# Replacements in a nanobody against a Haematospirillum TusA family protein

The starting design is a nanobody (VHH) of 113 residues, modelled against a sulfurtransferase TusA family protein from Haematospirillum. All structures and binding effects described here are computed, and none is measured.

Target sequence: MNVYKKDHFIDIAGEVCPFTFVKIKILLDKVERGSTVRVRLSGADSIKNVPASVRSEGHLILSCHPENIGDPYGPHILTIEKQ

Starting nanobody: DVQLQASGGGSVQAGGSLRLSCVASQNIADFTLVGWYRQVPGSQRERVALITPVYLDYAGSVEGRFTISRDNAKNSIYLQMNNLKPEDSAVYYCRAVRDPTYWGQGTQVTVSS

Structure prediction before any mutation:
């Protein structure tokens, strides 16, 4: 649904630290400024720490919410705008 | 489709204040990011103040002087700009995100020394 830039998706719900953020960073380094990257992630540590790391790298968090509204502790979709 | 109407710009002397308003054509409660950017001719649009899902974000050059707020009951996003400086002169654009991004048409702010 990116009417302005390419949409990118990566599923890291099965990954463990430190590989979770590394894979996101590699993808963010390859995409154009303004592109949207959507990340499926799981686990309380990842849901807390991955957005903080993305912010720390200078990128913008557009949204972060449970994939299923009925499962608030399940996988989340994090939406990032490359800066 | 969401329309954003920016207003409140104008001319002001250095040290003065302005309040920008951005009114949305739809309810804004579910927008995950709202904010203000600014642009001078020949430059890229730059981030000024954002309300993101996880933090408030101010450009360093405006921190302590500008305050962003939102009023969901009025479908409005505001930027209070105090202690304005000539380098704050720009067209200010509001942004709202509900996948996709929506932009306002811009409102000119001119600060004279």
């Amino acid at each position: 649904m990116n009417v302005y830039k390419k949409d990118h998706f990566i599923d890291i719900a099965g990954e463990v630290c430190p590989f979770t953020f590394v894979k996101i960073k590699i993808l963010l380094d390859k995409v154009e400024r303004g592109s949207t990257v959507r990340v499926r992630l799981s686990g309380a540590d990842s849901i807390k720490n991955v957005p903080a790391s993305v912010r720390s790298e200078g990128h913008l968090i557009l949204s972060c919410h449970p994939e299923n509204i009925g499962d608030p502790y399940g996988p989340h979709i994090l939406t990032i705008e490359k800066q | 489709d969401v329309q954003l109407q920016a207003s409140g710009g104008g001319s002001v002397q250095a040290g003065g204040s302005l309040r920008l308003s951005c009114v949305a054509s739809q309810n804004i409660a579910d927008f995950t990011l709202v904010g203000w950017y600014r642009q001078v001719p020949g430059s890229q649009r730059e981030r000024v103040a954002l309300i993101t899902p996880v933090y408030l974000d101010y450009a360093g050059s405006v921190e302590g002087r500008f305050t962003i707020s939102r009023d969901n009951a009025k479908n409005s996003i505001y930027l209070q700009m105090n202690n304005l400086k000539p380098e704050d002169s720009a067209v200010y654009y509001c942004r709202a995100v509900r996948d996709p991004t929506y932009w306002g048409q811009g409102t000119q702010v001119t600060v004279s020394s």

Numbering runs sequentially along each chain and follows no antibody scheme.

The nanobody sits on the target strand that carries L60 to S63. In CDR1, T32 hydrogen-bonds to the backbone of target L62, and L33 rests on target L60 and L62. In CDR2, L50 touches target L60, P53 covers target I61 to S63, and Y55 leans on the target's helical R55. CDR3 forms salt bridges from R95 to target E81 and from D99 to target R38, while framework Q44 hydrogen-bonds to target R33.

Every replacement is in the nanobody. Each mutant is built on and compared with the reference, the best design so far.

## 1. T32L

T32 in CDR1 hydrogen-bonds to the backbone of target L62 and touches S63. The mutant ranks far worse, with no reliable pose. Leucine has no hydroxyl, so the starting arrangement may depend on threonine's hydrogen bond.

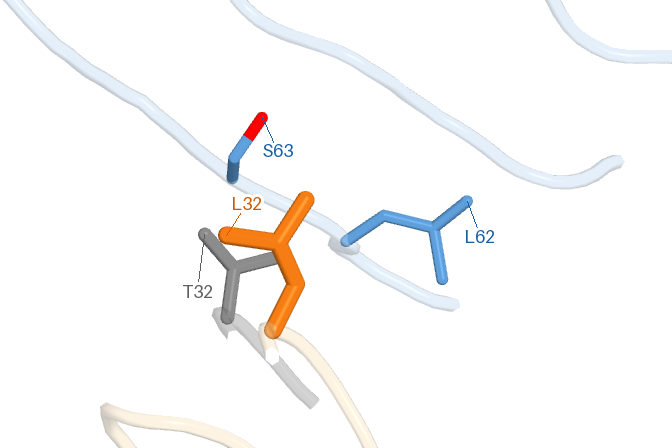
T32L beside target L62 and S63, with the old side chain gray, the new one orange and target residues blue. Throughout, dashed lines are the polar contacts of just the one model drawn; some don't hold up in repeat predictions, and the text doesn't count them.

## 2. P53Q

P53 in CDR2 lies against target I61, L62 and S63. Glutamine brings a large predicted gain, and this mutant becomes the reference.

Q53 still touches target S63 and forms a backbone-to-backbone hydrogen bond with L62. Nanobody T52 now packs against target I61 and L62 and bonds to the I61 backbone. Meanwhile, T32 loses its hydrogen bond and its S63 contact, and L33 leaves target L60. Proline has no backbone NH and restricts the loop, so removing it probably lets CDR2 pair with the target strand.

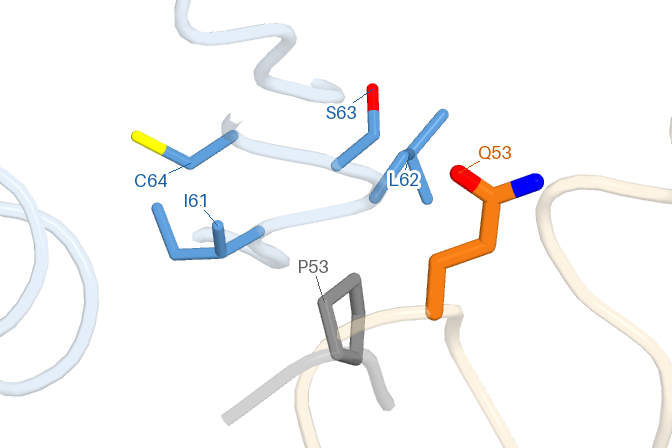
P53Q beside target I61, L62, S63 and C64.

## 3. Y55R + D99S

In the reference, nanobody Y55 packs against target R55 and I61 and hydrogen-bonds to the I61 backbone. D99 in CDR3 lies near the like-charged target D7. The pair ranks far worse and cannot be placed with confidence. Arginine may be repelled by the target's own R55, but the effects of the two replacements cannot be separated.

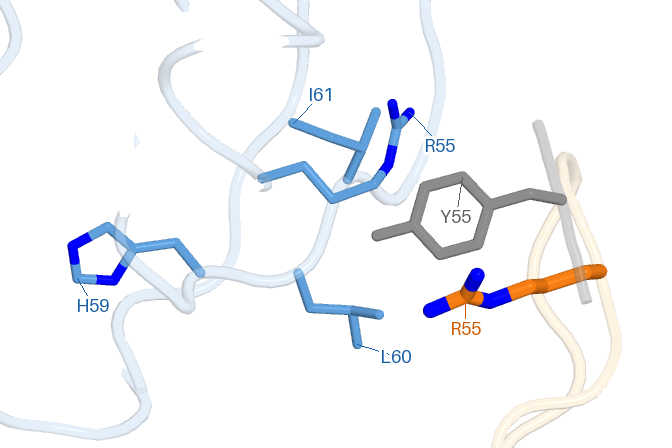
Y55R near target R55, H59, L60 and I61.

## 4. Y55E

Glutamate replaces the CDR2 tyrosine that spans target R55 and I61. The predicted loss is large, and no dependable pose emerges. A charge complementary to target R55 is apparently a poor substitute for the ring's packing and the hydrogen bond to I61.

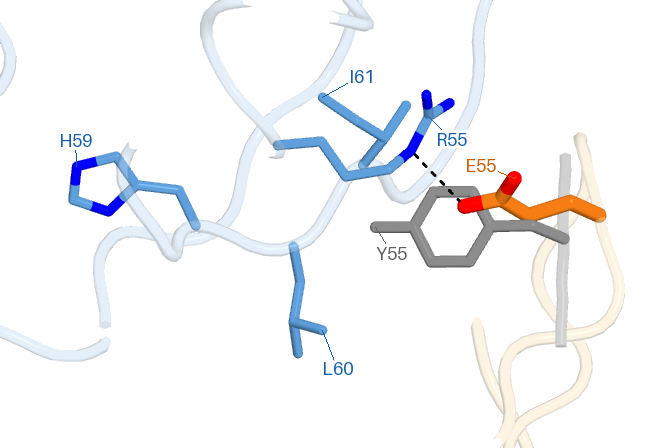
Y55E with target R55, H59, L60 and I61.

## 5. T32S + V54A

T32 now touches only target L62, while V54 in CDR2 rests on I61 and S63. This mutant ranks worse. S32 still meets target L62, and A54 keeps I61 but loses S63. Both replacements remove carbon from the interface, so thinner packing is a plausible cause, though neither is tested alone.

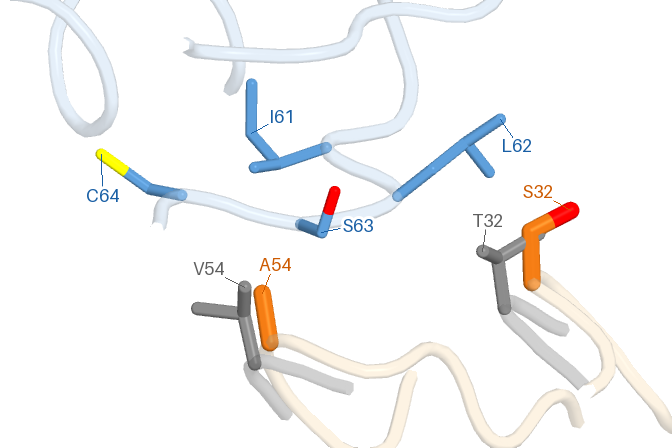
T32S + V54A along target I61, L62, S63 and C64.

## 6. Y55M + R95W

Nanobody Y55 contacts target R55 and I61, and R95 in CDR3 forms a salt bridge with target E81. A large predicted loss follows, leaving the pose uncertain. Methionine lacks tyrosine's ring and hydroxyl, and tryptophan cannot form a salt bridge. Either change could be responsible.

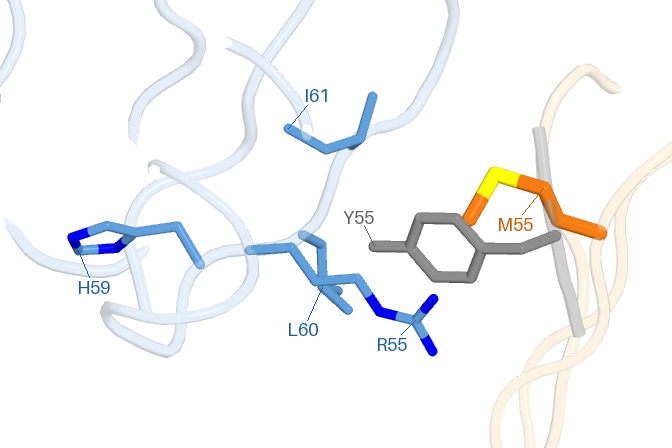
Y55M overlaid on the earlier design's pose, with target R55, H59, L60 and I61.

## 7. Y55G

Glycine removes the side chain that lies against target R55 and I61. The mutant ranks far worse and has no trustworthy placement. Lost packing is a likely cause, perhaps compounded by a more flexible CDR2.

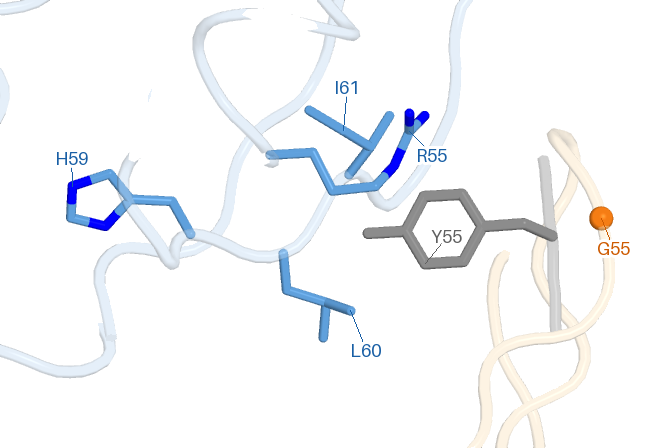
Y55G near target R55, H59, L60 and I61.

## 8. T32L + V97K

T32 touches target L62, and V97 in CDR3 has no persistent contact with the target. The pair ranks better and becomes the reference, with P53Q retained.

L32 packs against target L62. K97 also reaches L62, hydrogen-bonds to target T36 and forms a salt bridge with E81. Lysine suits this spot because its carbon chain can cover a hydrophobic residue while its charged tip meets polar ones. These contacts suggest a contribution from K97, but it is not tested alone. Leucine at 32 may be acceptable here, unlike in mutant 1, because threonine's hydrogen bond had already gone with P53Q.

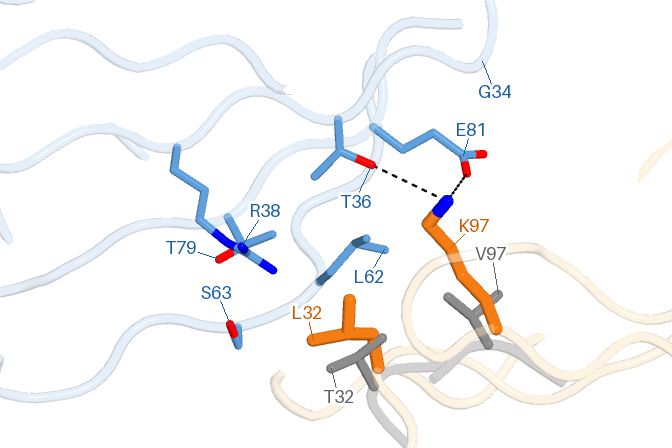
T32L + V97K among target G34, T36, R38, L62, S63, T79 and E81.

## 9. Y55E

Glutamate is tried in the new reference, where nanobody Y55 still packs against target R55 and I61 and bonds to the I61 backbone. The result is a predicted loss. This time a pose holds, with E55 touching target R55 and forming a salt bridge to it. The I61 contacts disappear, and the charge pair seemingly does not make up for them.

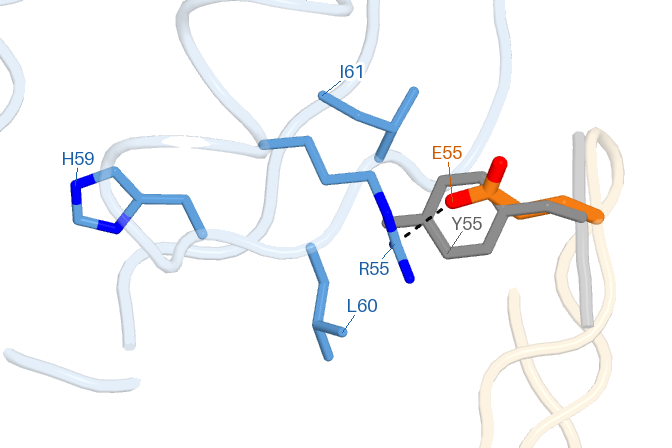
Y55E beside target R55, H59, L60 and I61.

## 10. Y55E + R98V

The replacement of nanobody Y55, which contacts target R55 and I61, is now joined by one at R98, a CDR3 residue with no lasting target contact. Together they rank far worse.

E55 again packs and pairs with target R55, but nanobody D57 loses its salt bridge to that arginine. V98 makes no lasting contact either. The drop exceeds that of Y55E alone, which implicates R98V in this background, although direct contacts at position 98 do not explain it.

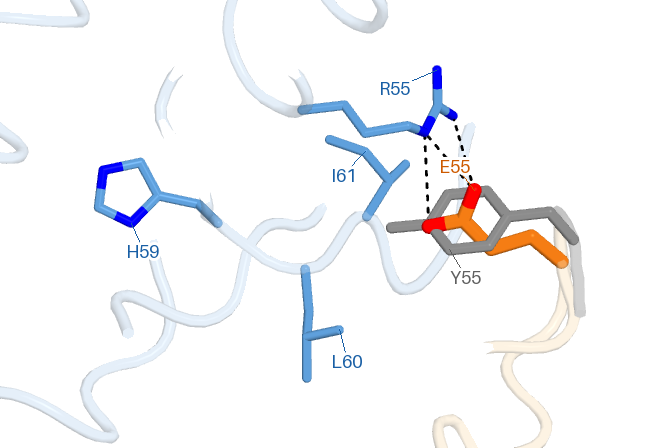
Y55E with target R55, H59, L60 and I61.

## 11. L32K

L32 in CDR1 rests on target L62. With lysine there, the design ranks worse. K32 keeps the L62 contact, but nanobody K97 loses its hydrogen bond to target T36. A second positive charge near L62 may disturb K97, and it probably suits that hydrophobic side chain less well.

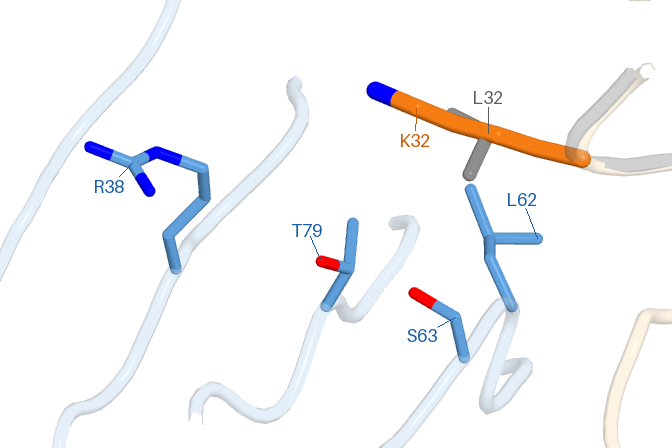
L32K near target R38, L62, S63 and T79.

## 12. Y55L

Leucine takes the place of the tyrosine lying across target R55 and I61. This gives a predicted loss. L55 touches target R55 but neither packs against I61 nor bonds to its backbone. Hydrophobicity alone seems insufficient without tyrosine's reach and hydroxyl.

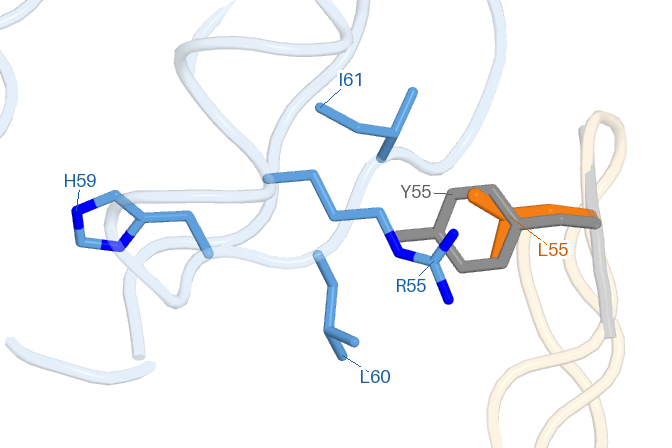
Y55L beside target R55, H59, L60 and I61.

## 13. T52W

T52 in CDR2 hydrogen-bonds to the backbone of target I61 and packs against I61 and L62. The mutant ranks far worse, and its pose is unresolved. Tryptophan removes the hydroxyl and is probably too bulky so close to the strand.

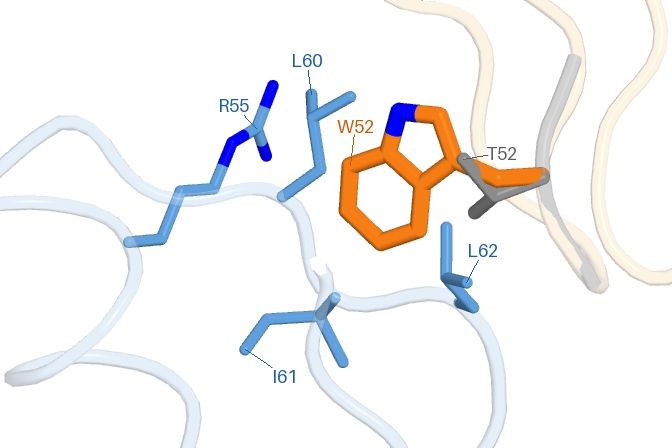
T52W overlaid on the earlier design's pose, with target R55, L60, I61 and L62.

## 14. T52I

Isoleucine replaces the same threonine, which touches target I61 and L62 and bonds to the I61 backbone. The predicted loss is large, again without a reliable pose. Isoleucine keeps threonine's branching and is only a little bigger, which points to the missing hydroxyl, though a tight fit may also matter.

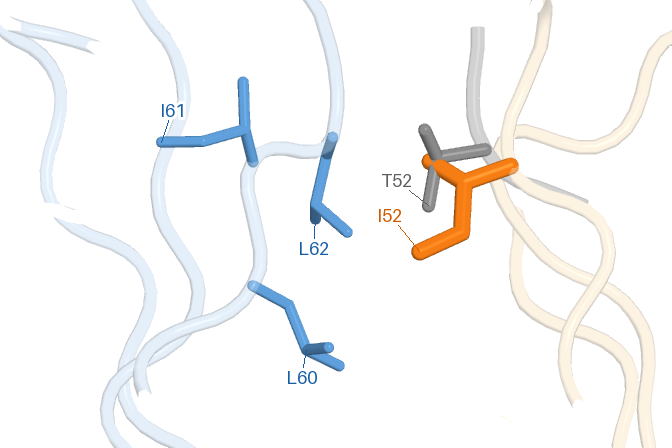
T52I beside target L60, I61 and L62.

## 15. D57L + D99E

D57 in CDR2 forms a salt bridge with target R55, while D99 only grazes target R38. The mutant ranks about the same, so the reference stays. L57 gives up the salt bridge and just brushes target L60. The longer E99 pairs with target R38 but also sits near the like-charged D7. These effects may cancel, or each may be small.

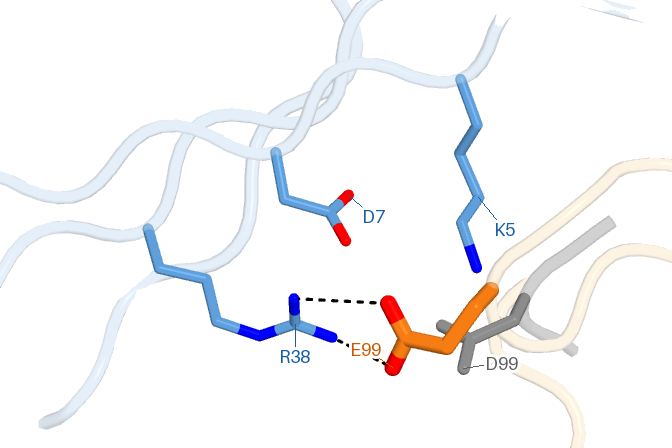
D99E near target K5, D7 and R38.

## 16. Y55I

Nanobody Y55, with its packing on target R55 and I61 and its bond to the I61 backbone, becomes isoleucine. The mutant ranks far worse. Like leucine, I55 retains only the contact with target R55. Branching close to the backbone may fit the loop poorly, but the contacts do not explain why it fares worse than leucine.

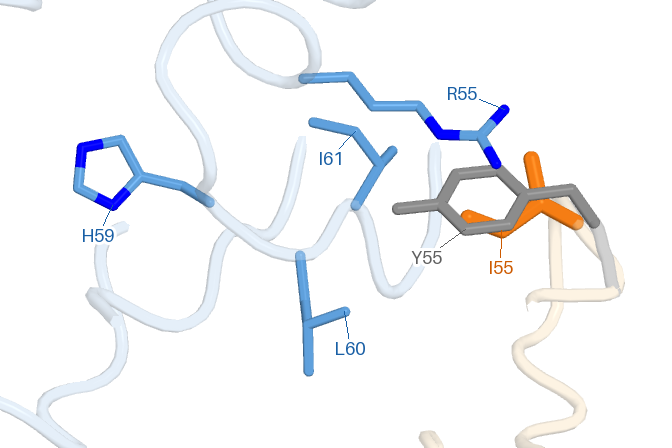
Y55I beside target R55, H59, L60 and I61.

## The best design

Mutant 8, carrying T32L + P53Q + V97K, is the best design overall. It ranks far better than the start and has a confidently predicted interface. In that model, Q53 also hydrogen-bonds to target H65, and framework R47 joins L50 against target L60.

Its sequence: DVQLQASGGGSVQAGGSLRLSCVASQNIADFLLVGWYRQVPGSQRERVALITQVYLDYAGSVEGRFTISRDNAKNSIYLQMNNLKPEDSAVYYCRAKRDPTYWGQGTQVTVSS

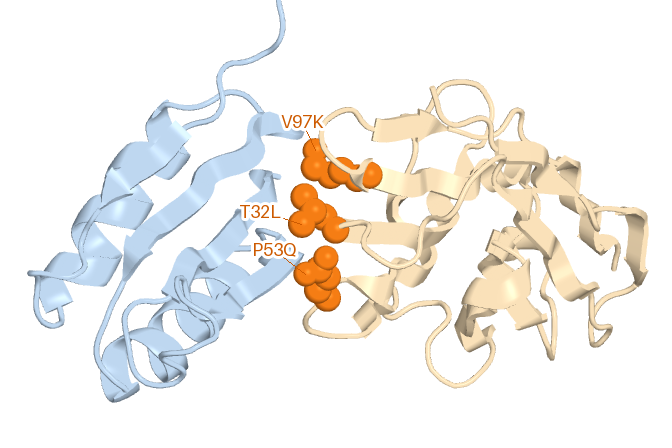
The final complex, with the target pale blue, the nanobody pale orange and the side chains that differ from the start as orange spheres.

## What this target wants

The predictions favor a CDR2 that pairs with the target strand from I61 to S63. That means a small hydroxyl-bearing threonine at nanobody position 52 and a backbone free to hydrogen-bond at 53, where glutamine outranks proline. Valine at 54 covers target I61 and S63. Tyrosine at 55 spans target R55 and I61, and every mutant that replaces it ranks lower.

Around that core, the favored design places leucines 32 and 33 on target L62 and positive side chains at 95 and 97 toward target E81, with K97 also reaching T36. The evidence for L32 and K97 is joint, and leucine at 32 is a large predicted loss in the starting design. Positions 57 and 99 appear more tolerant, based on a single combined mutant.

The predictions argue against large or purely hydrophobic side chains at 52, lysine at 32, shrinking 32 and 54 together, and trading the contacts of nanobody Y55 for a salt bridge.